The target is an ArsR family transcriptional regulator from Streptomyces.

Target sequence: MAATPAADPAAEPAHPDVDRPHVDRLELVEVLAALGHPVRLEIVRRLASGSEAFCGEVVPDLPRSSVTHHLKTLYESGVITRRPAGRRLYLALRRDDLELRFPGLLALVLG

Starting antibody Fv, numbered sequentially along each chain: VH: QITLKESGPTLVKPTQTLTLTCTFSGFSLTELGVDVSWIRQPPGKALEWLASITSSDVKRYNPSLKSRLTVTKDTSKNQVVLTMTNMDPVDTATYYCARLDDYILDYWGQGTLVTVSS VL: DIQMTQSPSSLSTSVGDRVTITCRASQDIGKYLAWYQQKPGKAPKLLIYDASTLESGVASRFSGSGSGTDFTFTISSLQPEDVATYFCQQNNYYRYTFGQGTKLEIK

A model of the two together, with the target as the first chain:
Amino acid sequence: MAATPAADPAAEPAHPDVDRPHVDRLELVEVLAALGHPVRLEIVRRLASGSEAFCGEVVPDLPRSSVTHHLKTLYESGVITRRPAGRRLYLALRRDDLELRFPGLLALVLG
Amino acid sequence: QITLKESGPTLVKPTQTLTLTCTFSGFSLTELGVDVSWIRQPPGKALEWLASITSSDVKRYNPSLKSRLTVTKDTSKNQVVLTMTNMDPVDTATYYCARLDDYILDYWGQGTLVTVSS
Amino acid sequence: DIQMTQSPSSLSTSVGDRVTITCRASQDIGKYLAWYQQKPGKAPKLLIYDASTLESGVASRFSGSGSGTDFTFTISSLQPEDVATYFCQQNNYYRYTFGQGTKLEIK
Repeated sequence: MAATPAADPAAEPAHPDVDRPHVDRLELVEVLAALGHPVRLEIVRRLASGSEAFCGEVVPDLPRSSVTHHLKTLYESGVITRRPAGRRLYLALRRDDLELRFPGLLALVLG
Repeated sequence: QITLKESGPTLVKPTQTLTLTCTFSGFSLTELGVDVSWIRQPPGKALEWLASITSSDVKRYNPSLKSRLTVTKDTSKNQVVLTMTNMDPVDTATYYCARLDDYILDYWGQGTLVTVSS
Repeated sequence: DIQMTQSPSSLSTSVGDRVTITCRASQDIGKYLAWYQQKPGKAPKLLIYDASTLESGVASRFSGSGSGTDFTFTISSLQPEDVATYFCQQNNYYRYTFGQGTKLEIK
């Protein structure tokens, strides 16, 4: 369950992330390494069904401290964005960037 | 202003089923990310989580009590209902409902004491 | 499940004193610990989440610190309205658990 961010998509652009690669710098091997874990694949699968979700709803069966490590890996490879808002951390799949850089990859991974 | 209030019987006999209703206002279970949780506190003891229900009707139960618990909601009435079967004197406690945000309980009801006694 | 142990179980001190309450988790919970206040006859109230982040509208004399397994809650200068029971809660996992509480009184 994602919060309804009624103000967030309309009010302000996503905060630029200093650690995530620009779309031109996405590397296939880094993306594949990030996707090569059952937990991270489940996170991506959950995010593929919507536009944005908060951290607590994406993998609710795992401890939050463990999920934070997986999110860091996905974020640094360029697979997801992270947007802090209040006490929540909102996540989104970089769908358009991944499709632009690696056409067909998400369809293959998500099956 | 967000409020929650527990209602139901204050005295039950052993083996009976307890039904408690949480009525809330100032928010709706149709709102994304809004969950309601049930917690109890036996006299002089720690709080214990019982069950939670989300706006999407996902239900979670304390595994040690799962066979005895059912949580449901009525979104149109702003109500969440907890049912606990086969009550025993050890289940005597104050029962709370609370709003849950990312496993944090940011608004609590006043609680209702339920005594289980012959 | 993760056990939360609070110390002390009760505390009696004077207005203006610094109050310190500790909470220990049976395993590493990262920063995912909250503190609640329950005044006599009233509902619990969230004070602090993520170990050290003050909830909106909560007085600045309340603070928290720690990570991993050891956490501290502090009232910098006790006020009469702070008479209450204080609970820690881990929220690292959906099966969240609570400390047994610390009853705070004024001498």

The structures and binding effects described here, however plausible, are predictions rather than measurements.

## Variant 1: heavy-chain Ser56

We begin with methionine in place of heavy-chain Ser56, which has no consistent contact with the target. This replacement is predicted to be neutral for binding, so the starting design remains the running best. Methionine rests against target Ala53 and the binder shifts, with gains and losses elsewhere that may cancel.

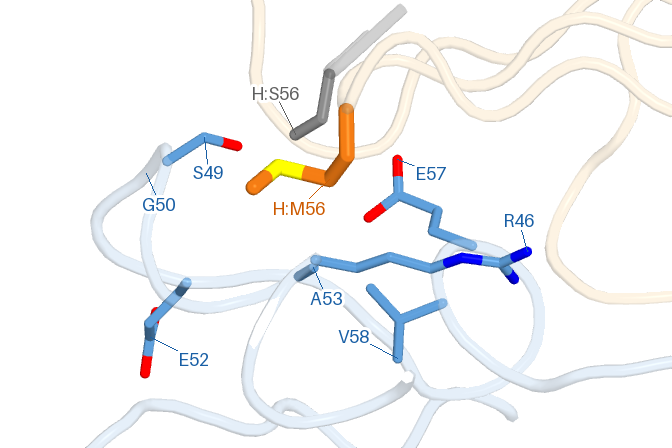
Methionine (orange) replaces heavy-chain Ser56 (gray, overlaid on the new pose) near target Glu52, Ala53 and Glu57 (blue). In every panel, a dashed line is a polar contact in that particular model; only those that persist from model to model count as bonds in the text.

## Variant 2: heavy-chain Ile104

Next comes glutamine in place of heavy-chain Ile104, which only grazes target Arg87. The computed verdict is that little changes. Glutamine lies against Arg87, but heavy-chain Asp102 loses its bonds to target Arg64.

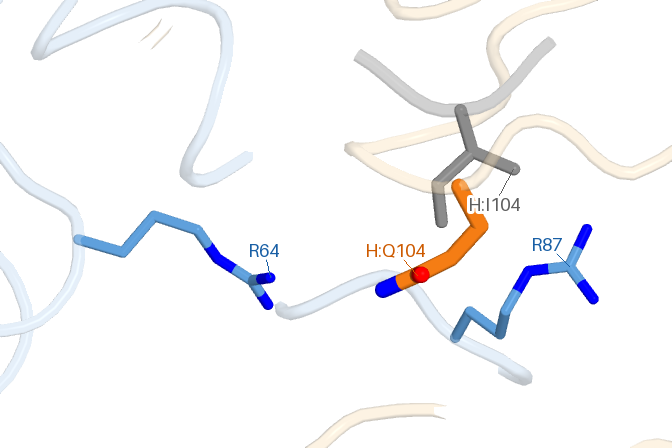
Glutamine replaces heavy-chain Ile104, with target Arg64 and Arg87.

## Variant 3: heavy-chain Asp102

Consider glycine in place of heavy-chain Asp102, which forms a salt bridge and a backbone hydrogen bond with target Arg64. With glycine introduced, predicted affinity rises sharply, and this becomes the running best.

Glycine itself only brushes target Phe54 and Arg88, but the binder repositions. Heavy-chain Glu31 and Val34 now engage Arg88 and the heavy-chain Leu32 backbone bonds to target Tyr90, while some light-chain hydrogen bonds disappear. A small, flexible residue probably permits a better overall fit that outweighs the lost salt bridge.

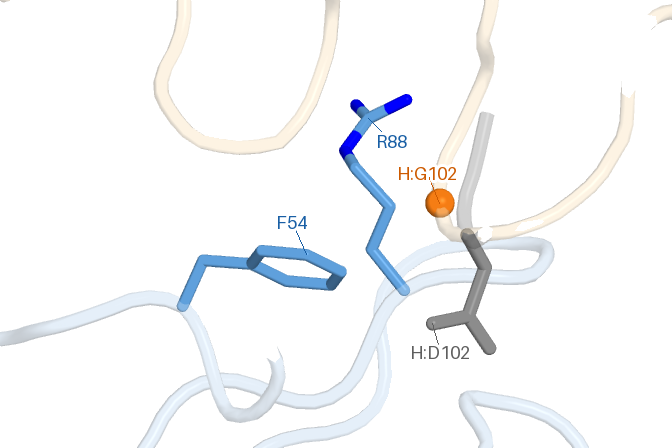
Glycine replaces heavy-chain Asp102, overlaid on the new pose beside target Phe54 and Arg88.

## Variant 4: heavy-chain Asp101

Now take tyrosine in place of heavy-chain Asp101, which forms salt bridges with target Arg87 and Arg88. At first pass, the prediction is that this hurts binding badly. Tyrosine lies against both arginines and hydrogen-bonds to them, but apparently cannot make up for the missing negative charge.

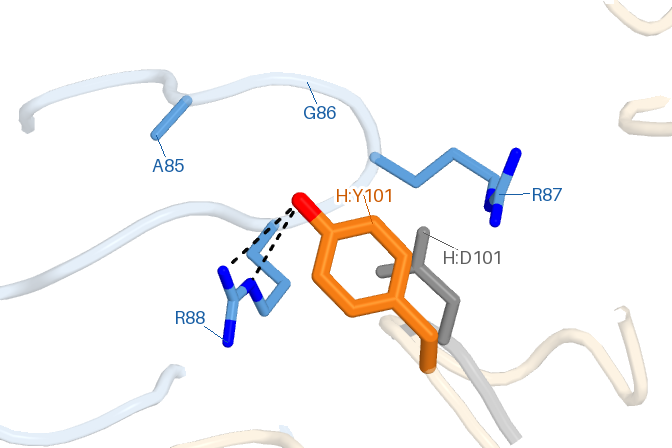
Tyrosine replaces heavy-chain Asp101 beside target Arg87 and Arg88.

## Variant 5: light-chain Tyr94

This variant has phenylalanine in place of light-chain Tyr94, which skims target Pro60 and Asp61. According to the model, it likely has no effect on binding. The ring still skims Pro60, suggesting that the hydroxyl contributes little.

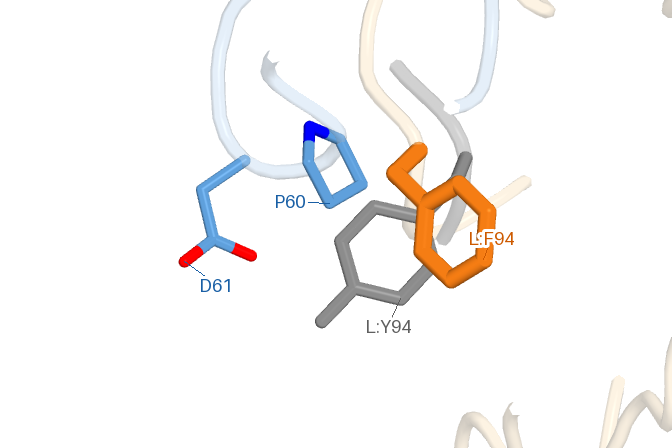
Phenylalanine replaces light-chain Tyr94 near target Pro60 and Asp61.

## Variant 6: heavy-chain Asp106

Lysine goes in place of heavy-chain Asp106, which sits against target Arg87 in a salt bridge. The replacement is predicted to be highly detrimental to binding. A positive charge now faces Arg87, and heavy-chain Asp101 also loses its bridge to that arginine. Lost pairing and added repulsion probably both contribute.

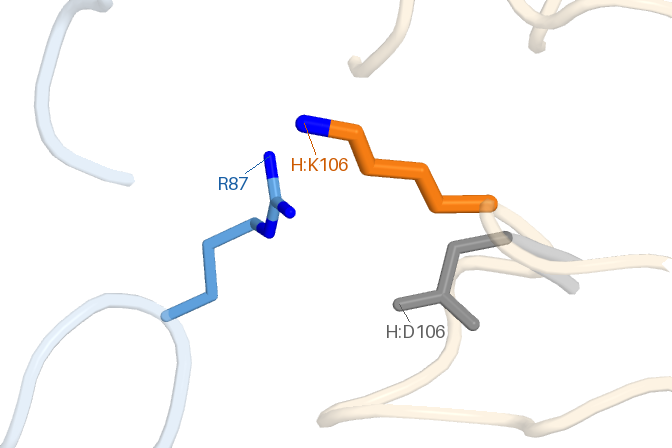
Lysine replaces heavy-chain Asp106 beside target Arg87.

## Variant 7: heavy-chain Asp101

Here we have glycine in place of heavy-chain Asp101, the salt-bridge partner of target Arg87 and Arg88. The computed verdict is strongly detrimental. Glycine hardly reaches either arginine. Since both a bulky and a tiny neutral residue fare poorly, lost charge is the likely common cause.

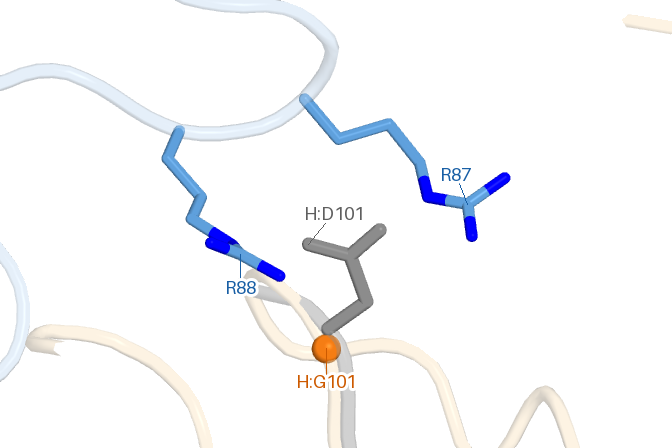
Glycine replaces heavy-chain Asp101 near target Arg87 and Arg88.

## Variant 8: heavy-chain Glu31

Next is glycine in place of heavy-chain Glu31, which also forms a salt bridge with target Arg88. Predicted affinity holds steady, and the running best is unchanged. Glycine makes no lasting contact, so this bridge seems dispensable, perhaps because heavy-chain Asp101 already pairs with Arg88.

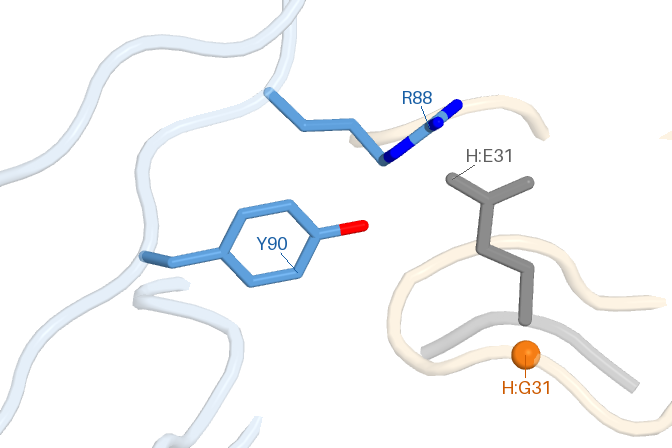
Glycine replaces heavy-chain Glu31, with target Arg88 and Tyr90.

## Variant 9: light-chain Gly30

Consider serine in place of light-chain Gly30, which has no stable target contact. In the prediction this seems to help binding, and serine joins heavy-chain Gly102 in the running best. It only grazes target Ser65, but light-chain Asn92 regains a hydrogen bond to that residue, so the benefit may be indirect.

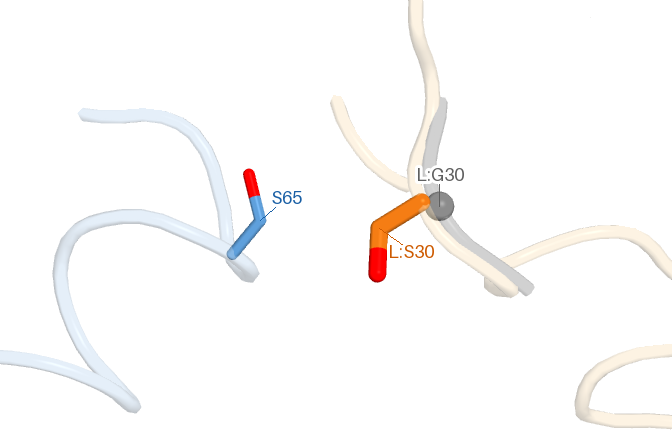
Serine replaces light-chain Gly30 near target Ser65.

## Variant 10: heavy-chain Val36

Isoleucine goes in place of heavy-chain Val36, which does not consistently touch the target. The model suggests no likely effect on binding. Isoleucine makes no regular contact either, so its extra carbon presumably goes unnoticed at the interface.

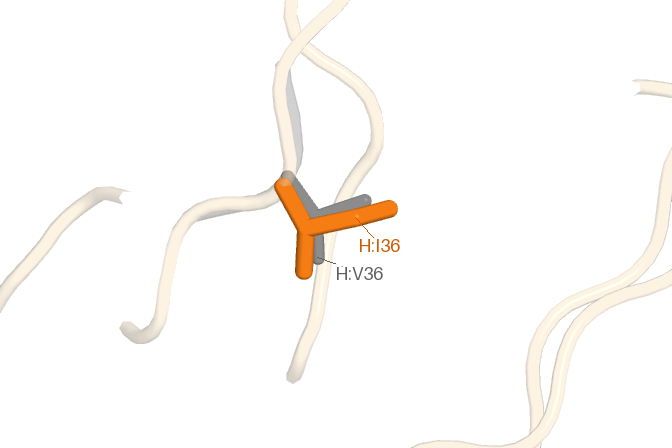
Isoleucine replaces heavy-chain Val36, with no target residue near enough to show.

## Variant 11: light-chain Glu55

Now take glutamine in place of light-chain Glu55, another salt-bridge partner of target Arg87. In this binder, the replacement is predicted to be neutral. The amide hydrogen-bonds to Arg87, which may suffice while the heavy-chain acids supply the charge.

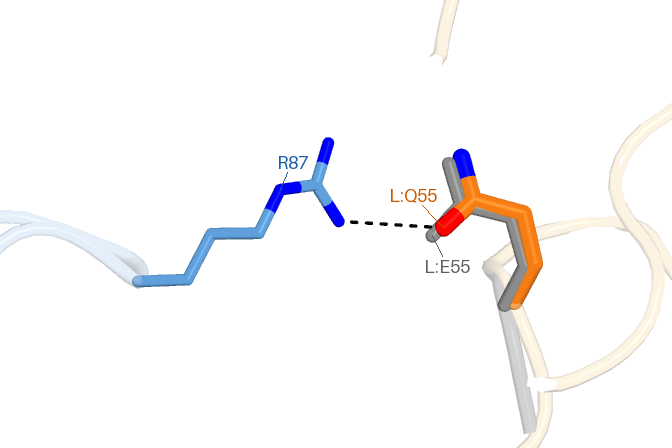
Glutamine replaces light-chain Glu55 beside target Arg87.

## Variant 12: heavy-chain Asp106

This variant has glutamine in place of heavy-chain Asp106, likewise paired with target Arg87. The computed verdict is detrimental. Glutamine scarcely contacts Arg87, and heavy-chain Asp101 again loses its bridge to it. Asp106 may therefore help position the arginine, and removing its charge appears costly even without reversing it.

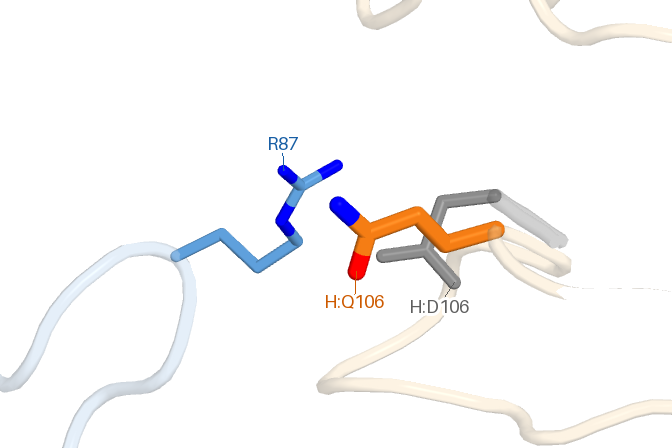
Glutamine replaces heavy-chain Asp106 near target Arg87.

## Variant 13: heavy-chain Glu31

Next comes tyrosine in place of heavy-chain Glu31, which bridges to target Arg88. With tyrosine introduced, modelled affinity stays level. The ring meets target Asp8 and Pro9, and other heavy-chain residues reach target Pro5 and Ala6. Trading the bridge for these N-terminal contacts brings no evident advantage.

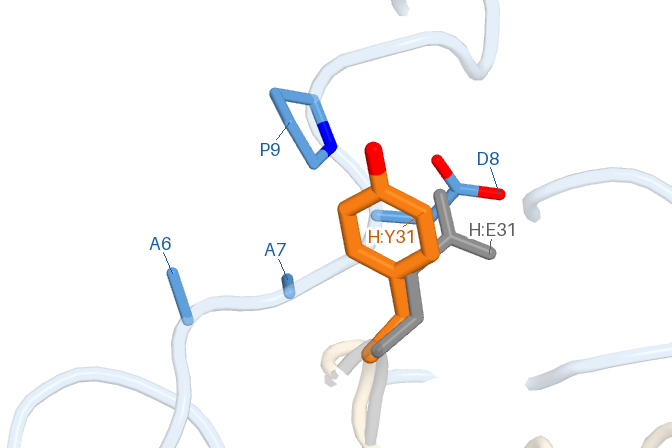
Tyrosine replaces heavy-chain Glu31, overlaid on the new pose near target Asp8 and Pro9.

## Variant 14: heavy-chain Asp101

Consider glutamate in place of heavy-chain Asp101, which lies against target Arg87 and bridges to both it and Arg88. The prediction looks binding-neutral, so aspartate stays. Glutamate preserves both salt bridges, supporting the inference that charge matters more here than length.

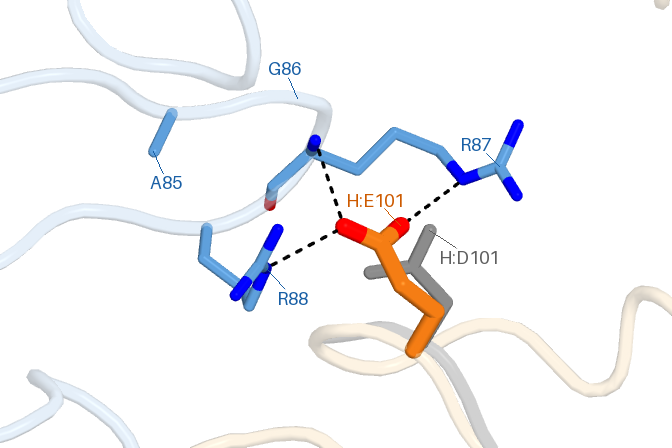
Glutamate replaces heavy-chain Asp101, overlaid on the new pose beside target Arg87 and Arg88.

## Variant 15: heavy-chain Asp35

Arginine goes in place of heavy-chain Asp35, whose negative charge sits near that of target Glu57. By the model's account, binding is likely unaffected. The like-charge pairing is gone, but arginine only brushes target Phe54 and Glu57 and forms no salt bridge.

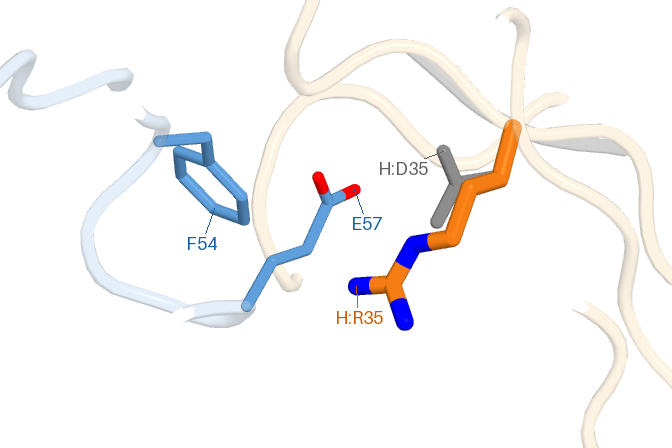
Arginine replaces heavy-chain Asp35 near target Phe54 and Glu57.

## Variant 16: heavy-chain Asp35

Now take glycine in place of heavy-chain Asp35, the same acid beside target Glu57. This is predicted to benefit binding and becomes the running best. Glycine has no lasting contact, but heavy-chain Leu32 settles against target Glu52 and Tyr90 and gains a backbone hydrogen bond to target Arg88. Arginine also removes the acid, without benefit, so small size or flexibility probably matters beyond any relief of repulsion.

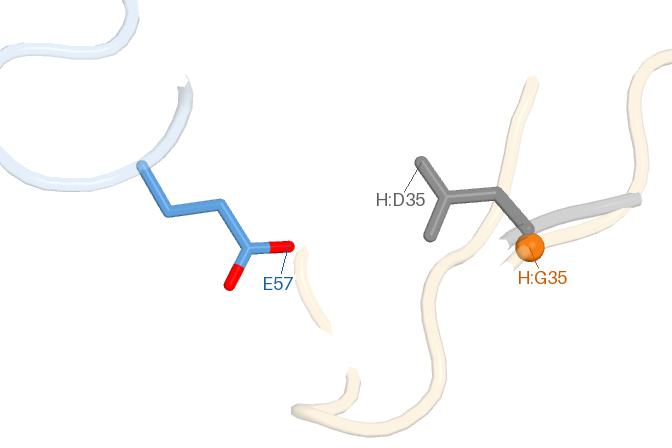
Glycine replaces heavy-chain Asp35 near target Glu57.

## Variant 17: heavy-chain Asp101

On this background comes tyrosine in place of heavy-chain Asp101, still bridging target Arg87 and Arg88. The computed verdict is strongly detrimental. Tyrosine rests on both arginines and hydrogen-bonds to Arg88, but the salt bridges vanish. The intervening improvements apparently leave the need for an acid intact.

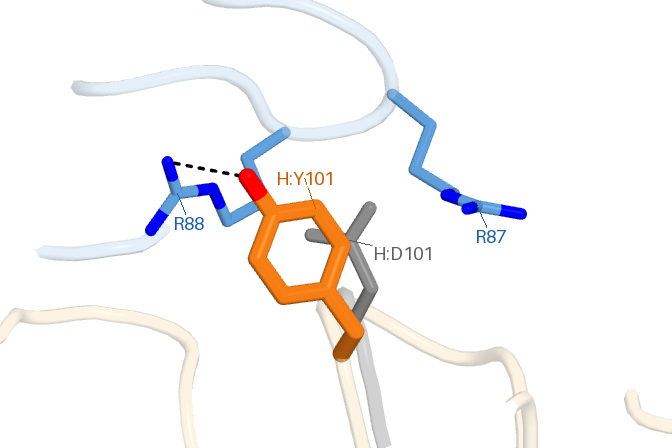
Tyrosine replaces heavy-chain Asp101, with target Arg87 and Arg88.

## What this target wants from a binder

The best design overall is variant 16, predicted to bind far better than the start. It carries glycine in place of both heavy-chain Asp35 and Asp102, and serine in place of light-chain Gly30.

Final sequence: VH: QITLKESGPTLVKPTQTLTLTCTFSGFSLTELGVGVSWIRQPPGKALEWLASITSSDVKRYNPSLKSRLTVTKDTSKNQVVLTMTNMDPVDTATYYCARLDGYILDYWGQGTLVTVSS VL: DIQMTQSPSSLSTSVGDRVTITCRASQDISKYLAWYQQKPGKAPKLLIYDASTLESGVASRFSGSGSGTDFTFTISSLQPEDVATYFCQQNNYYRYTFGQGTKLEIK

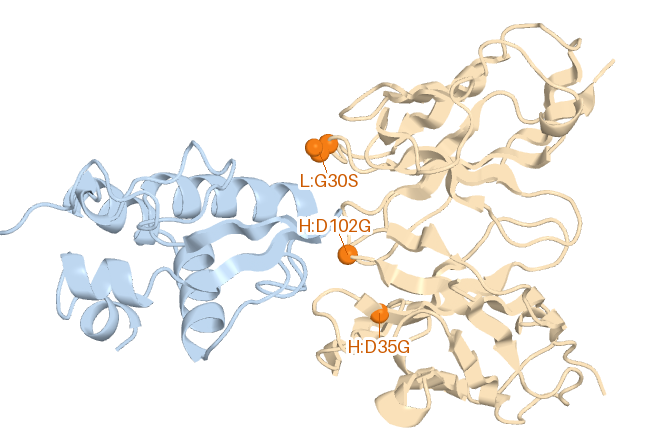
The final complex shows the target in pale blue, the binder in pale orange and the replaced residues as orange spheres.

The predictions favor negative charge around target Arg87 and Arg88: aspartate or glutamate at heavy-chain 101, and aspartate at heavy-chain 106. Salt bridges are not all equal, however, since heavy-chain Glu31 and light-chain Glu55 can each lose their charge at little predicted cost.

They also favor glycine at heavy-chain 102 and 35 and serine at light-chain 30, probably because these help other residues meet the target. In the final model, light-chain Tyr32 and Asn92 hold target Arg64 and Ser65, heavy-chain Tyr103 covers target Phe54 to Gly56, and heavy-chain Thr54 and Ser56 hydrogen-bond to target Glu57, though no variant tests these contacts directly.

The replacements to avoid are those that remove the charge at heavy-chain 101 or 106, or reverse it at 106. Extra packing alone, as at heavy-chain 31, 56 or 104, brings no predicted gain.